# Side-chain swaps in a minibinder against a bacterial YCII-related protein

Target, a YCII-related domain-containing protein: MADSGPAGLRSAPVSYFAVFREAGPAWEDGKGAFSQPAVNEHAAYISALADEGVVVFAGPLAGSEQGRIRVLLIADAEDENTIHACLAEDPWQRTNRIVTTSVEPWHLFVGAERLAAVHDIRA

Starting binder, 64 residues: SRYIDDVIYNIMANMSEGSAEPYFRSYLSDKMREYPEGSEEYEEVKEELEEDFEEVLEDIRRRQ

Backbone model:
């Protein structure tokens, strides 16, 4: 993408990442997400990433309550490696309770203006 | 003292009411599986968790 015009005005393609996560080997079967060990530490960590603007959306996919959790997370980060590094420090990922199965560029063609209206970089 | 974990409470208290409700319902569903259905403890914990969530809603409303 070519650079924008005058200083203070920038136009660039909006680029996010679609991140899929699922229950890992240490997930305790028969228990929901809020009953897993270290859920408070995990929730606080993901919330902190959201406060920093790295996590835009996150939540379990439908059907997670019927089986092992599956998660869609939308991230705003410089590159895949940044996302992998951030998620590797999630208390649940550090202990193999959840695993990140893919991190893929997500090109938001429809809805970019709506997302920009609700997703600001946080201090 | 709260029955809802402090971290989870604070996360919900920083949501909108519309977001906090389904989040709480998921939390409640998971927590109630830890108790035998039909027991006195089940009903007591459920009531306490629901009362704590009413406090969450009050906190959300005060912030708005």
């Amino acid at each position: 993408m070519a650079d924008s015009g005058p200083a203070g005005l920038r136009s660039a393609p909006v680029s996010y990442f679609a991140v899929f996560r699922e229950a890992g080997p240490a997930w305790e079967d028969g228990k929901g997400a809020f009953s897993q060990p270290a859920v408070n530490e995990h929730a606080a960590y993901i919330s902190a990433l959201a406060d920093e603007g790295v996590v835009v959306f996150a939540g379990p996919l439908a059907g997670s309550e019927q089986g092992r959790i599956r998660v869609l997370l939308i991230a705003d980060a410089e590159d895949e490696n940044t996302i992998h590094a951030c998620l590797a420090e999630d208390p649940w990922q550090r202990t193999n309770r959840i695993v990140t199965t893919s991190v893929e560029p997500w090109h938001l063609f429809v809805g970019a203006e709506r997302l920009a209206a609700v997703h600001d970089i946080r201090a | 003292s709260r029955y809802i974990d402090d971290v989870i409470y604070n996360i919900m208290a920083n949501m909108s009411e519309g977001s906090a409700e389904p989040y709480f319902r998921s939390y409640l569903s998971d927590k109630m599986r830890e108790y035998p259905e039909g027991s006195e403890e089940y009903e007591e914990v459920k009531e306490e968790l629901e009362e704590d969530f009413e406090e969450v809603l009050e906190d959300i409303r005060r912030r708005q």

The site on the target ran from loop residues Lys31 and Gly32 through helical residues Ala33, Phe34, Ser35, Val39, Asn40, Ala43, Ala44 and Ser47, with Pro60, Ser64 and Glu65 alongside. The starting binder met it mainly with its first two helices. All structures and outcomes here were computed, and nothing was measured.

Each variant was built on the best design so far and compared with it. Swaps always refer to the binder.

## Aspartate 6 to proline

With this swap present, the binder's hold was predicted to loosen. Asp6, in the first helix, had no steady target contact, yet the proline variant could not be placed reliably. Proline may have disturbed the local backbone; the contacts offered no explanation.

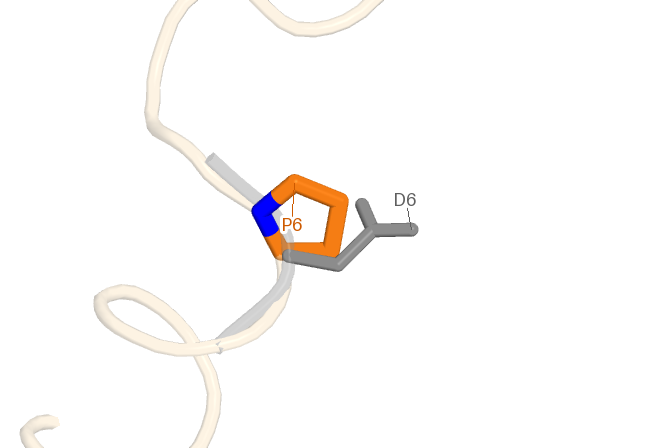
Aspartate 6 to proline, with the old side chain gray and the new one orange; target residues, blue in these close-ups, are too distant to appear here. Dashes in these pictures mark polar contacts in a single prediction; the discussion ignores those that don't recur across predictions.

## Aspartate 5 to serine

The computed verdict was a greatly improved binder. Asp5, in the loop before the first helix, had rested against target Asn40, whereas Ser5 hydrogen-bonded to it. A small, neutral hydroxyl probably suited that amide better than a carboxylate did. Ser5 was carried forward.

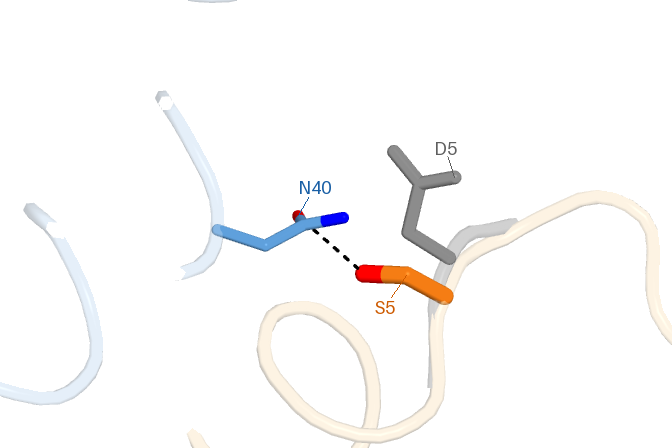
Aspartate 5 to serine, beside target Asn40.

## Lysine 31 to aspartate

For this variant, predicted association was strongly disfavored. Lys31, in the second helix, had hydrogen-bonded to the backbone of target Phe34; with aspartate, no dependable binding arrangement emerged. A negative charge near backbone carbonyls, and next to the binder's own Asp30, may have been costly.

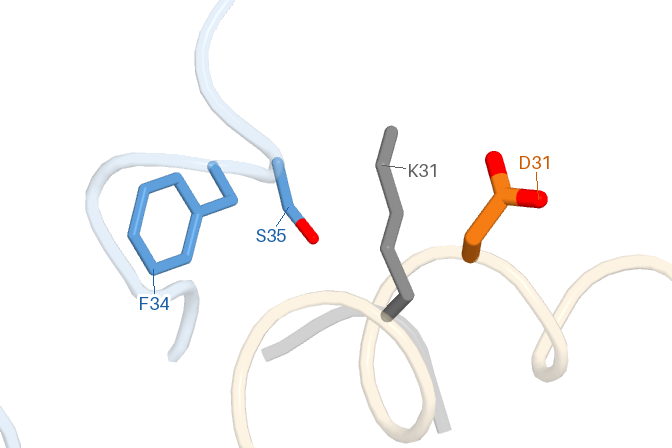
Lysine 31 to aspartate, with target Phe34 and Ser35.

## Glutamate 34 to aspartate

With this swap applied, binding was expected to be much reduced. Glu34, in the second helix, had hydrogen-bonded to target Ser35, which the shorter aspartate only grazed. The backbone hydrogen bond from binder Asp30 to Ser35 also disappeared, so the cost may have extended beyond the swapped residue.

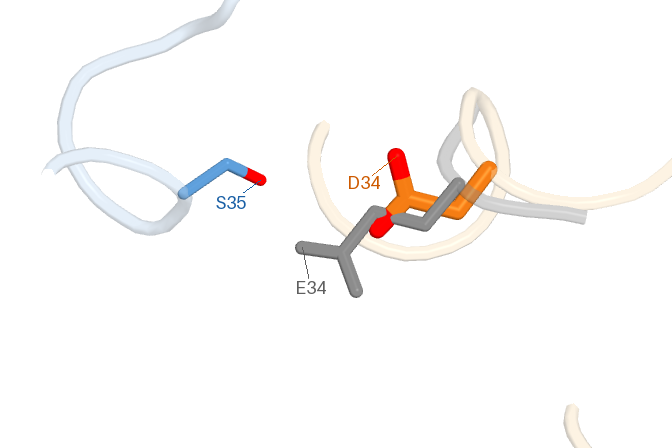
Glutamate 34 to aspartate, beside target Ser35.

## Tyrosine 27 to arginine

Predicted binding went sharply down. Tyr27, in the second helix, had lain against target Phe34, and the arginine variant found no convincing placement. A flexible, charged side chain was probably a poor substitute for a ring against that hydrophobic partner.

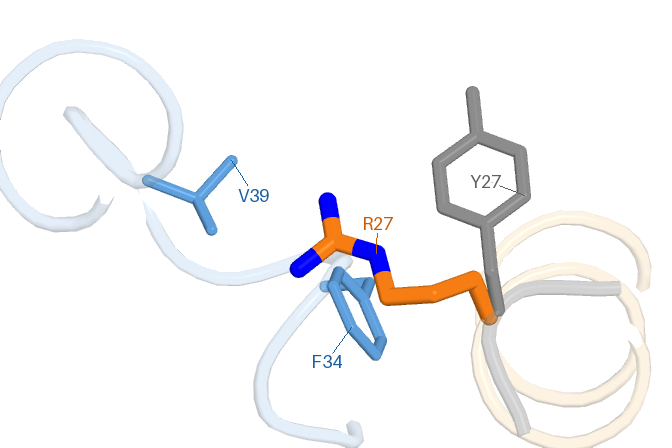
Tyrosine 27 to arginine, laid onto the earlier design's pose, with target Phe34 and Val39.

## Isoleucine 8 to tryptophan, aspartate 30 to asparagine, lysine 31 to histidine

These swaps greatly weakened predicted affinity. Binder Ile8 had contacted target Phe34. Asp30 had nestled against target Gly32 and Phe34 and hydrogen-bonded to the backbone of Ala33 and Phe34, while Lys31 also bonded to the Phe34 backbone. The variant's position was uncertain, and no single swap could be blamed.

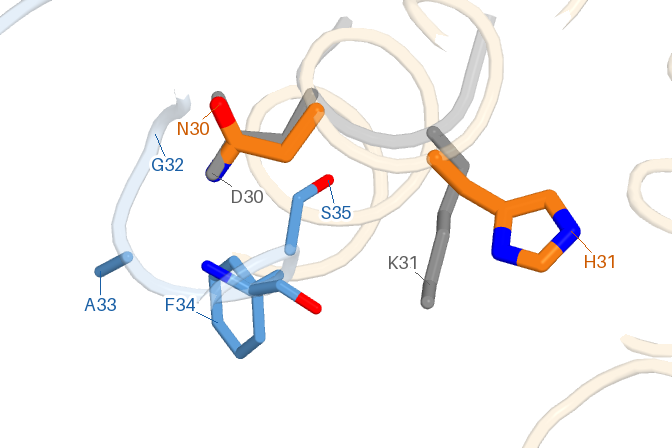
Aspartate 30 to asparagine and lysine 31 to histidine, laid onto the earlier design's pose, with target Gly32, Ala33, Phe34 and Ser35.

## Serine 26 to asparagine

With asparagine here, the modelled hold loosened greatly. Ser26, in the second helix, had only brushed target Phe34, and Asn26 merely brushed Phe34 and Glu65. Binder Arg33 gained a hydrogen bond to the Glu65 backbone, but Asp30 lost its backbone bond to target Ser35, apparently a poor trade.

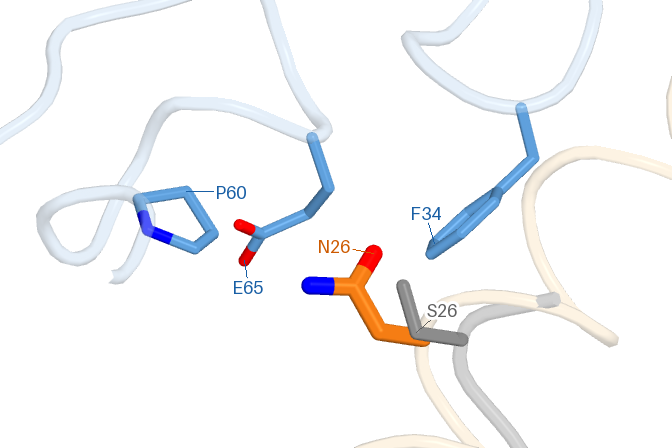
Serine 26 to asparagine, with target Phe34, Pro60 and Glu65.

## Lysine 31 to isoleucine

This entry was predicted to be an improved binder. Lysine's hydrogen bond to the target Phe34 backbone gave way to light contact with Phe34 and Ser35, so the contacts alone did not explain the gain. Given the aspartate result, an uncharged side chain may simply have been easier to accommodate here. Ile31 was carried forward.

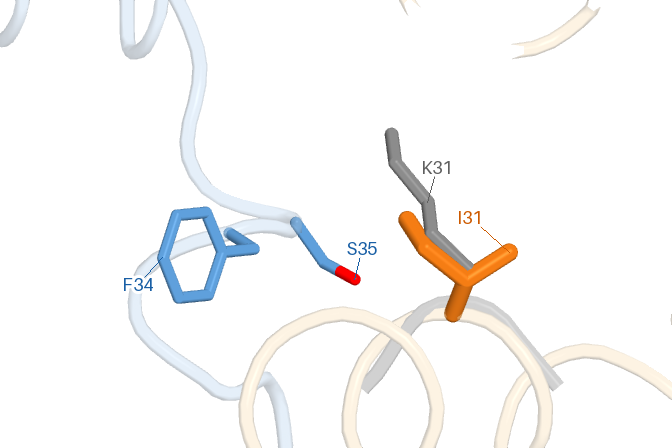
Lysine 31 to isoleucine, with target Phe34 and Ser35.

## Aspartate 30 to tyrosine

Association was computed to be strongly disfavored, and the binder could not be positioned with confidence. Aspartate's compact carboxylate is well suited to accepting hydrogen bonds from backbone NH groups, here presumably those of target Ala33 and Phe34. A bulky phenol probably could not reproduce that fit.

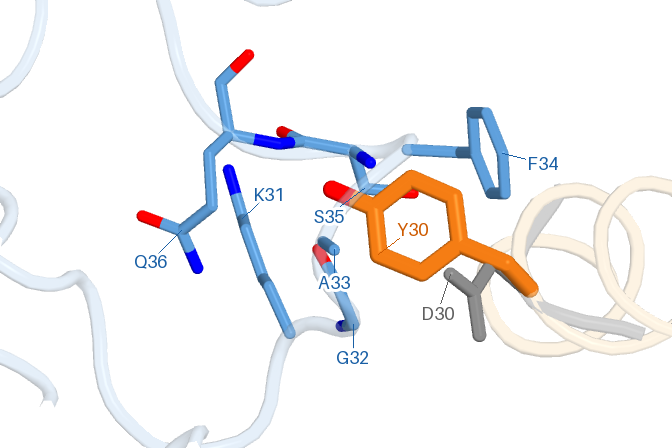
Aspartate 30 to tyrosine, laid onto the earlier design's pose, with target Lys31 through Gln36.

## Glutamate 21 to arginine

With the charge reversed, predicted binding was roughly maintained. Neither side chain at this second-helix position kept steady contact with the target, which likely explained the indifference. The best design so far retained Glu21.

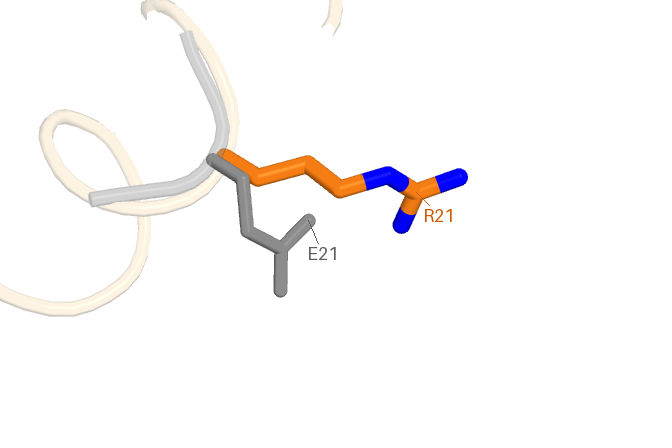
Glutamate 21 to arginine, with no target residue near enough to draw.

## Isoleucine 11 to phenylalanine

Modelled binding fell steeply. Ile11, in the first helix, had sat against target Ala43 and Ser47; Phe11 met Phe34 and Ala43, and the binder shifted. Binder Met12, Pro22 and Tyr23 gained contacts with target Phe34, Glu65 and Pro60, respectively. However, Val7 left target Ala44, and Asp30 lost both its Gly32 contact and its bond to the Ala33 backbone. The ring seemed to have displaced the binder into a poorer fit.

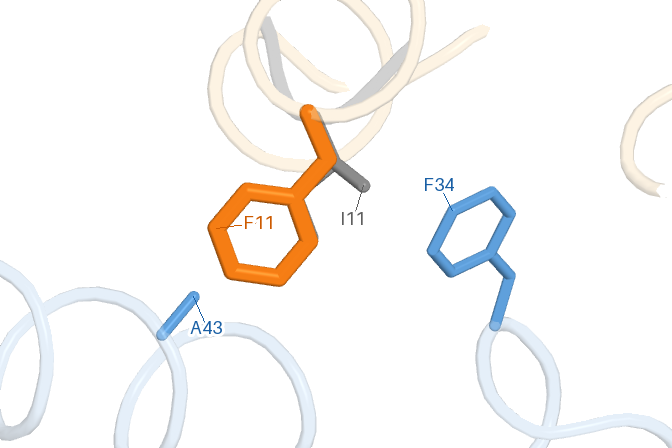
Isoleucine 11 to phenylalanine, with the old binder laid onto the new pose and target Phe34 and Ala43 drawn.

## Tyrosine 23 to methionine, serine 26 to tryptophan, isoleucine 31 to methionine

Together these swaps greatly weakened expected affinity. Trp26 spread across target Phe34, Pro60, Ser64 and Glu65, hydrogen-bonding to Glu65, and Met31 settled against Phe34. But Met23 kept only a trace of tyrosine's Phe34 contact, Ile11 left target Ala43, and Asp30 lost its backbone bond to target Ser35. The new contacts apparently did not compensate, though the individual effects could not be separated.

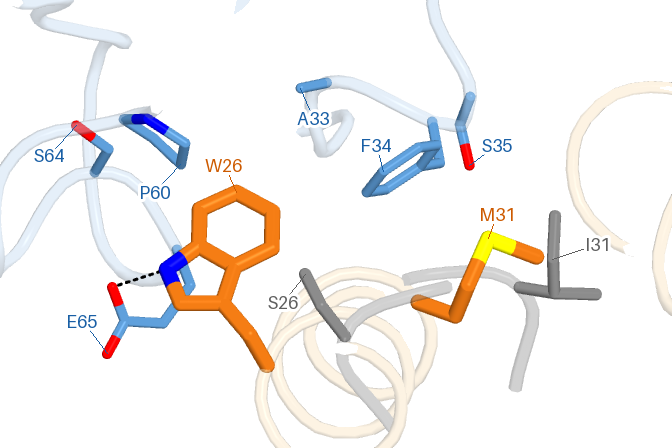
Serine 26 to tryptophan and isoleucine 31 to methionine, with target Ala33, Phe34, Ser35, Pro60, Ser64 and Glu65.

## Tyrosine 27 to asparagine

With asparagine present, the hold was predicted to loosen greatly. Tyrosine had rested on target Phe34, and the variant had no reliable placement. Both a long charged side chain and a short polar one had now fared badly here, suggesting that the ring's broad surface mattered.

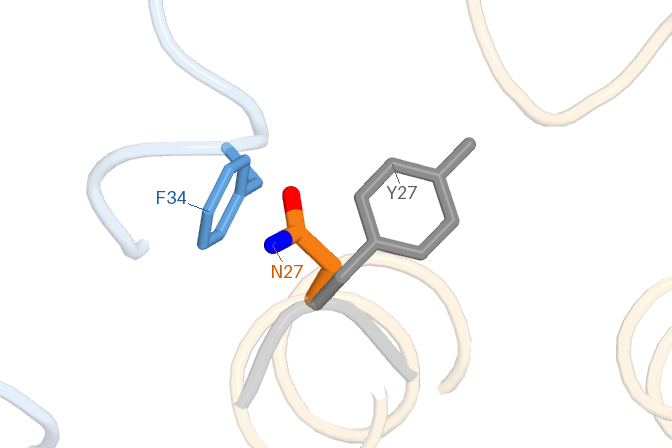
Tyrosine 27 to asparagine, laid onto the earlier design's pose, beside target Phe34.

## Tyrosine 27 to tryptophan, aspartate 30 to glutamate, arginine 33 to isoleucine

The computed verdict was a severely impaired binder, with no trustworthy position on the target. Tyr27 and Asp30 had both engaged target Phe34, while binder Arg33 had skimmed Gly32 and Glu65. Keeping a ring at 27 and an acid at 30 was not enough in this combination. Their larger size may have mattered, but no swap was isolated.

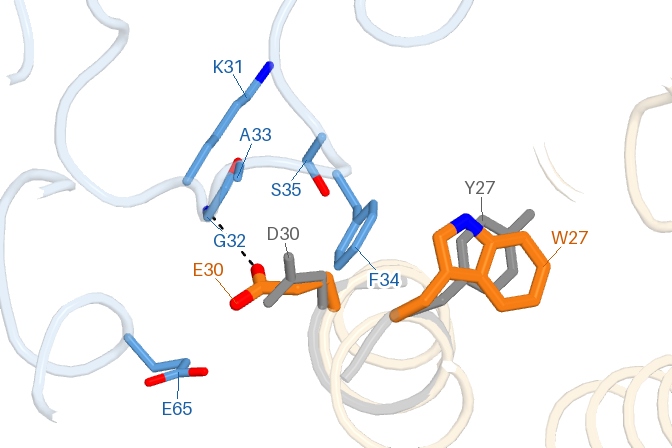
Aspartate 30 to glutamate and tyrosine 27 to tryptophan, with target Lys31 through Ser35 and Glu65.

## Isoleucine 8 to phenylalanine, tyrosine 23 to methionine, serine 26 to tryptophan

For this variant, predicted association was favored over the best design so far. Phe8 extended isoleucine's contact with target Phe34 to Val39 and Ala43, although Ile11 lost its own contact with Ala43. Met23 lay against Phe34, and Trp26 covered Phe34, Pro60, Ser64 and Glu65. Fuller burial of hydrophobic surface plausibly helped.

Met23 and Trp26 had also appeared in the poorly performing variant with Met31. This time they came with Phe8 and Ile31, and the Asp30 backbone bond to target Ser35 survived, so their value seemed to depend on their neighbors. All three swaps were carried forward.

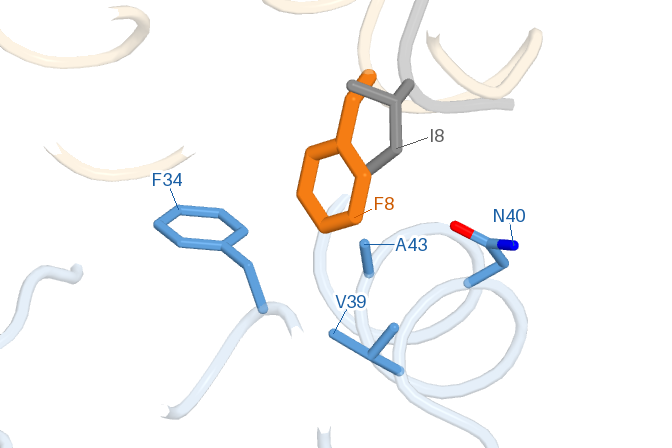
Isoleucine 8 to phenylalanine, with target Phe34, Val39, Asn40 and Ala43.

## Tryptophan 26 to glutamate

With this swap applied, binding was expected to be reduced. Tryptophan's broad contact with target Phe34, Pro60, Ser64 and Glu65 shrank to a faint touch on Phe34. This single change supported a contribution from the large ring, although repulsion from target Glu65 might also have played a part.

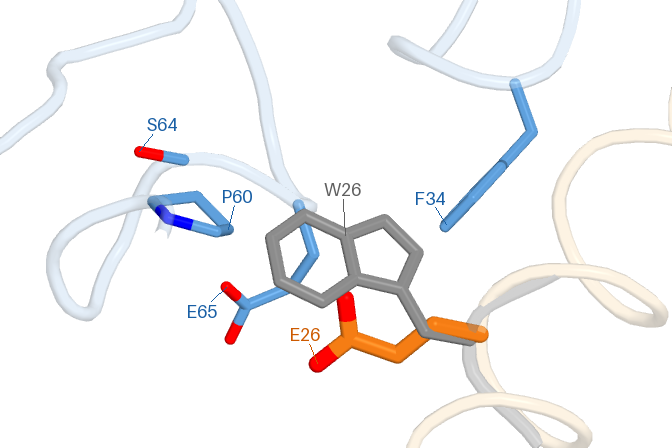
Tryptophan 26 to glutamate, with target Phe34, Pro60, Ser64 and Glu65.

## Serine 5 to alanine, methionine 23 to glutamine, glutamate 34 to aspartate

Predicted binding dropped sharply. Ala5 could not make serine's hydrogen bond to target Asn40, Gln23 lost methionine's contact with Phe34, and Val7 came away from Asn40 and Ala44. Asp34 did hydrogen-bond to target Ser35, which Glu34 by then only grazed, but Asp30 again lost its backbone bond there. Binder Trp26 gained a hydrogen bond to target Glu65, Ser29 a contact with Glu65, and Asp30 one with Ala33. The losses, spread over both helices, apparently outweighed these gains.

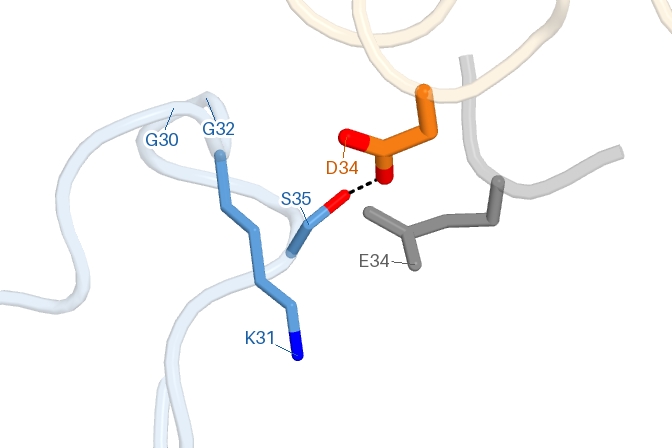
Glutamate 34 to aspartate, with target Gly30, Lys31, Gly32 and Ser35.

## Valine 7 to phenylalanine

This swap greatly weakened computed affinity. Val7, in the first helix, had fitted against target Asn40, Ala43 and Ala44, while the phenylalanine variant could not be placed reliably. Alanines let a partner helix approach closely, which probably left too little room for a ring.

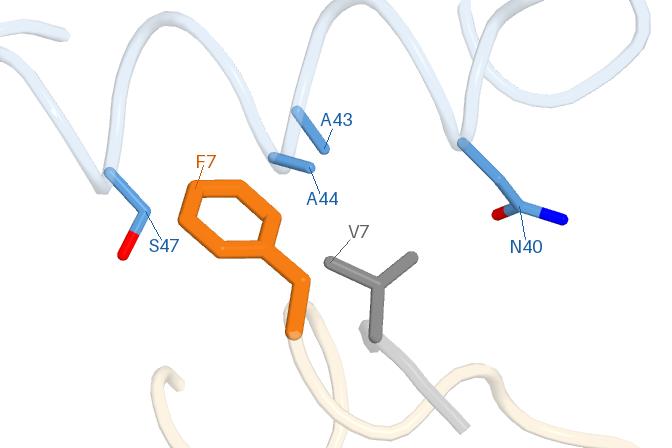
Valine 7 to phenylalanine, with target Asn40, Ala43, Ala44 and Ser47.

## Tryptophan 26 to leucine, aspartate 30 to methionine, arginine 33 to histidine

With these swaps present, the modelled hold loosened greatly and the binder's position became uncertain. Leucine offered less surface than Trp26 had laid over target Phe34 and Pro60, and methionine lacked the carboxylate that bonded to the target backbone. Binder Arg33 had made only glancing contact with Gly32 and Glu65. The first two changes were plausible causes, but neither was isolated.

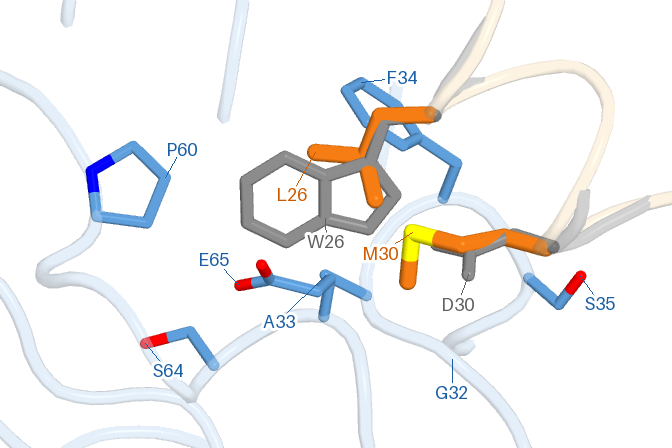
Aspartate 30 to methionine and tryptophan 26 to leucine, laid onto the earlier design's pose, with target Gly32 through Ser35, Pro60, Ser64 and Glu65.

## The final design and what the target favors

The best design overall carried Ser5, Phe8, Met23, Trp26 and Ile31. It was predicted to bind far better than the starting binder, with a confidently modelled interface.

Final binder: SRYISDVFYNIMANMSEGSAEPMFRWYLSDIMREYPEGSEEYEEVKEELEEDFEEVLEDIRRRQ

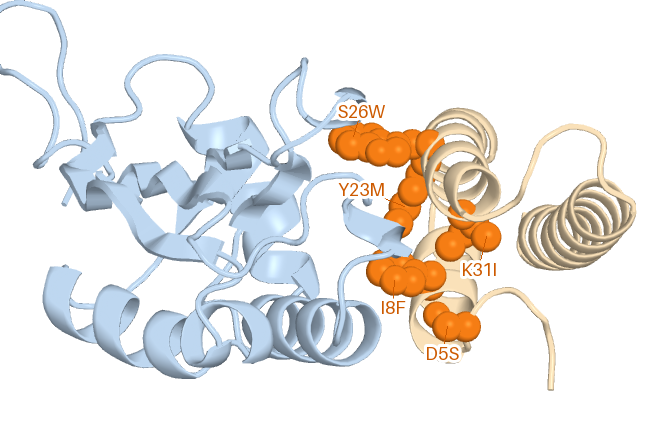
The whole final complex, with the target pale blue, the binder pale orange and the side chains that differ from the start as orange spheres.

The predictions favored surrounding target Phe34 with aromatic and hydrophobic side chains: binder Phe8, Met23, Trp26 and Tyr27. Phe8 also reached target Val39 and Ala43, and Trp26 reached Pro60, Ser64 and Glu65, though these two were favored as a set with Met23. Along the target helix bearing Asn40 and Ala44, the preference was for a small hydrogen-bonding serine at binder position 5 and a compact valine at 7.

The polar anchor was binder Asp30, hydrogen-bonded to the target backbone at Ala33 and Phe34 and, through its own backbone, to Ser35. Every variant that replaced it or lost one of those bonds was predicted to bind far worse. Nearby, isoleucine was preferred at binder position 31, and glutamate over aspartate at 34.

The predictions argued against phenylalanine at binder positions 7 and 11, proline at 6, asparagine or glutamate at 26, arginine or asparagine at 27, and aspartate at 31. Added contacts were favored only when the Asp30 anchor stayed intact.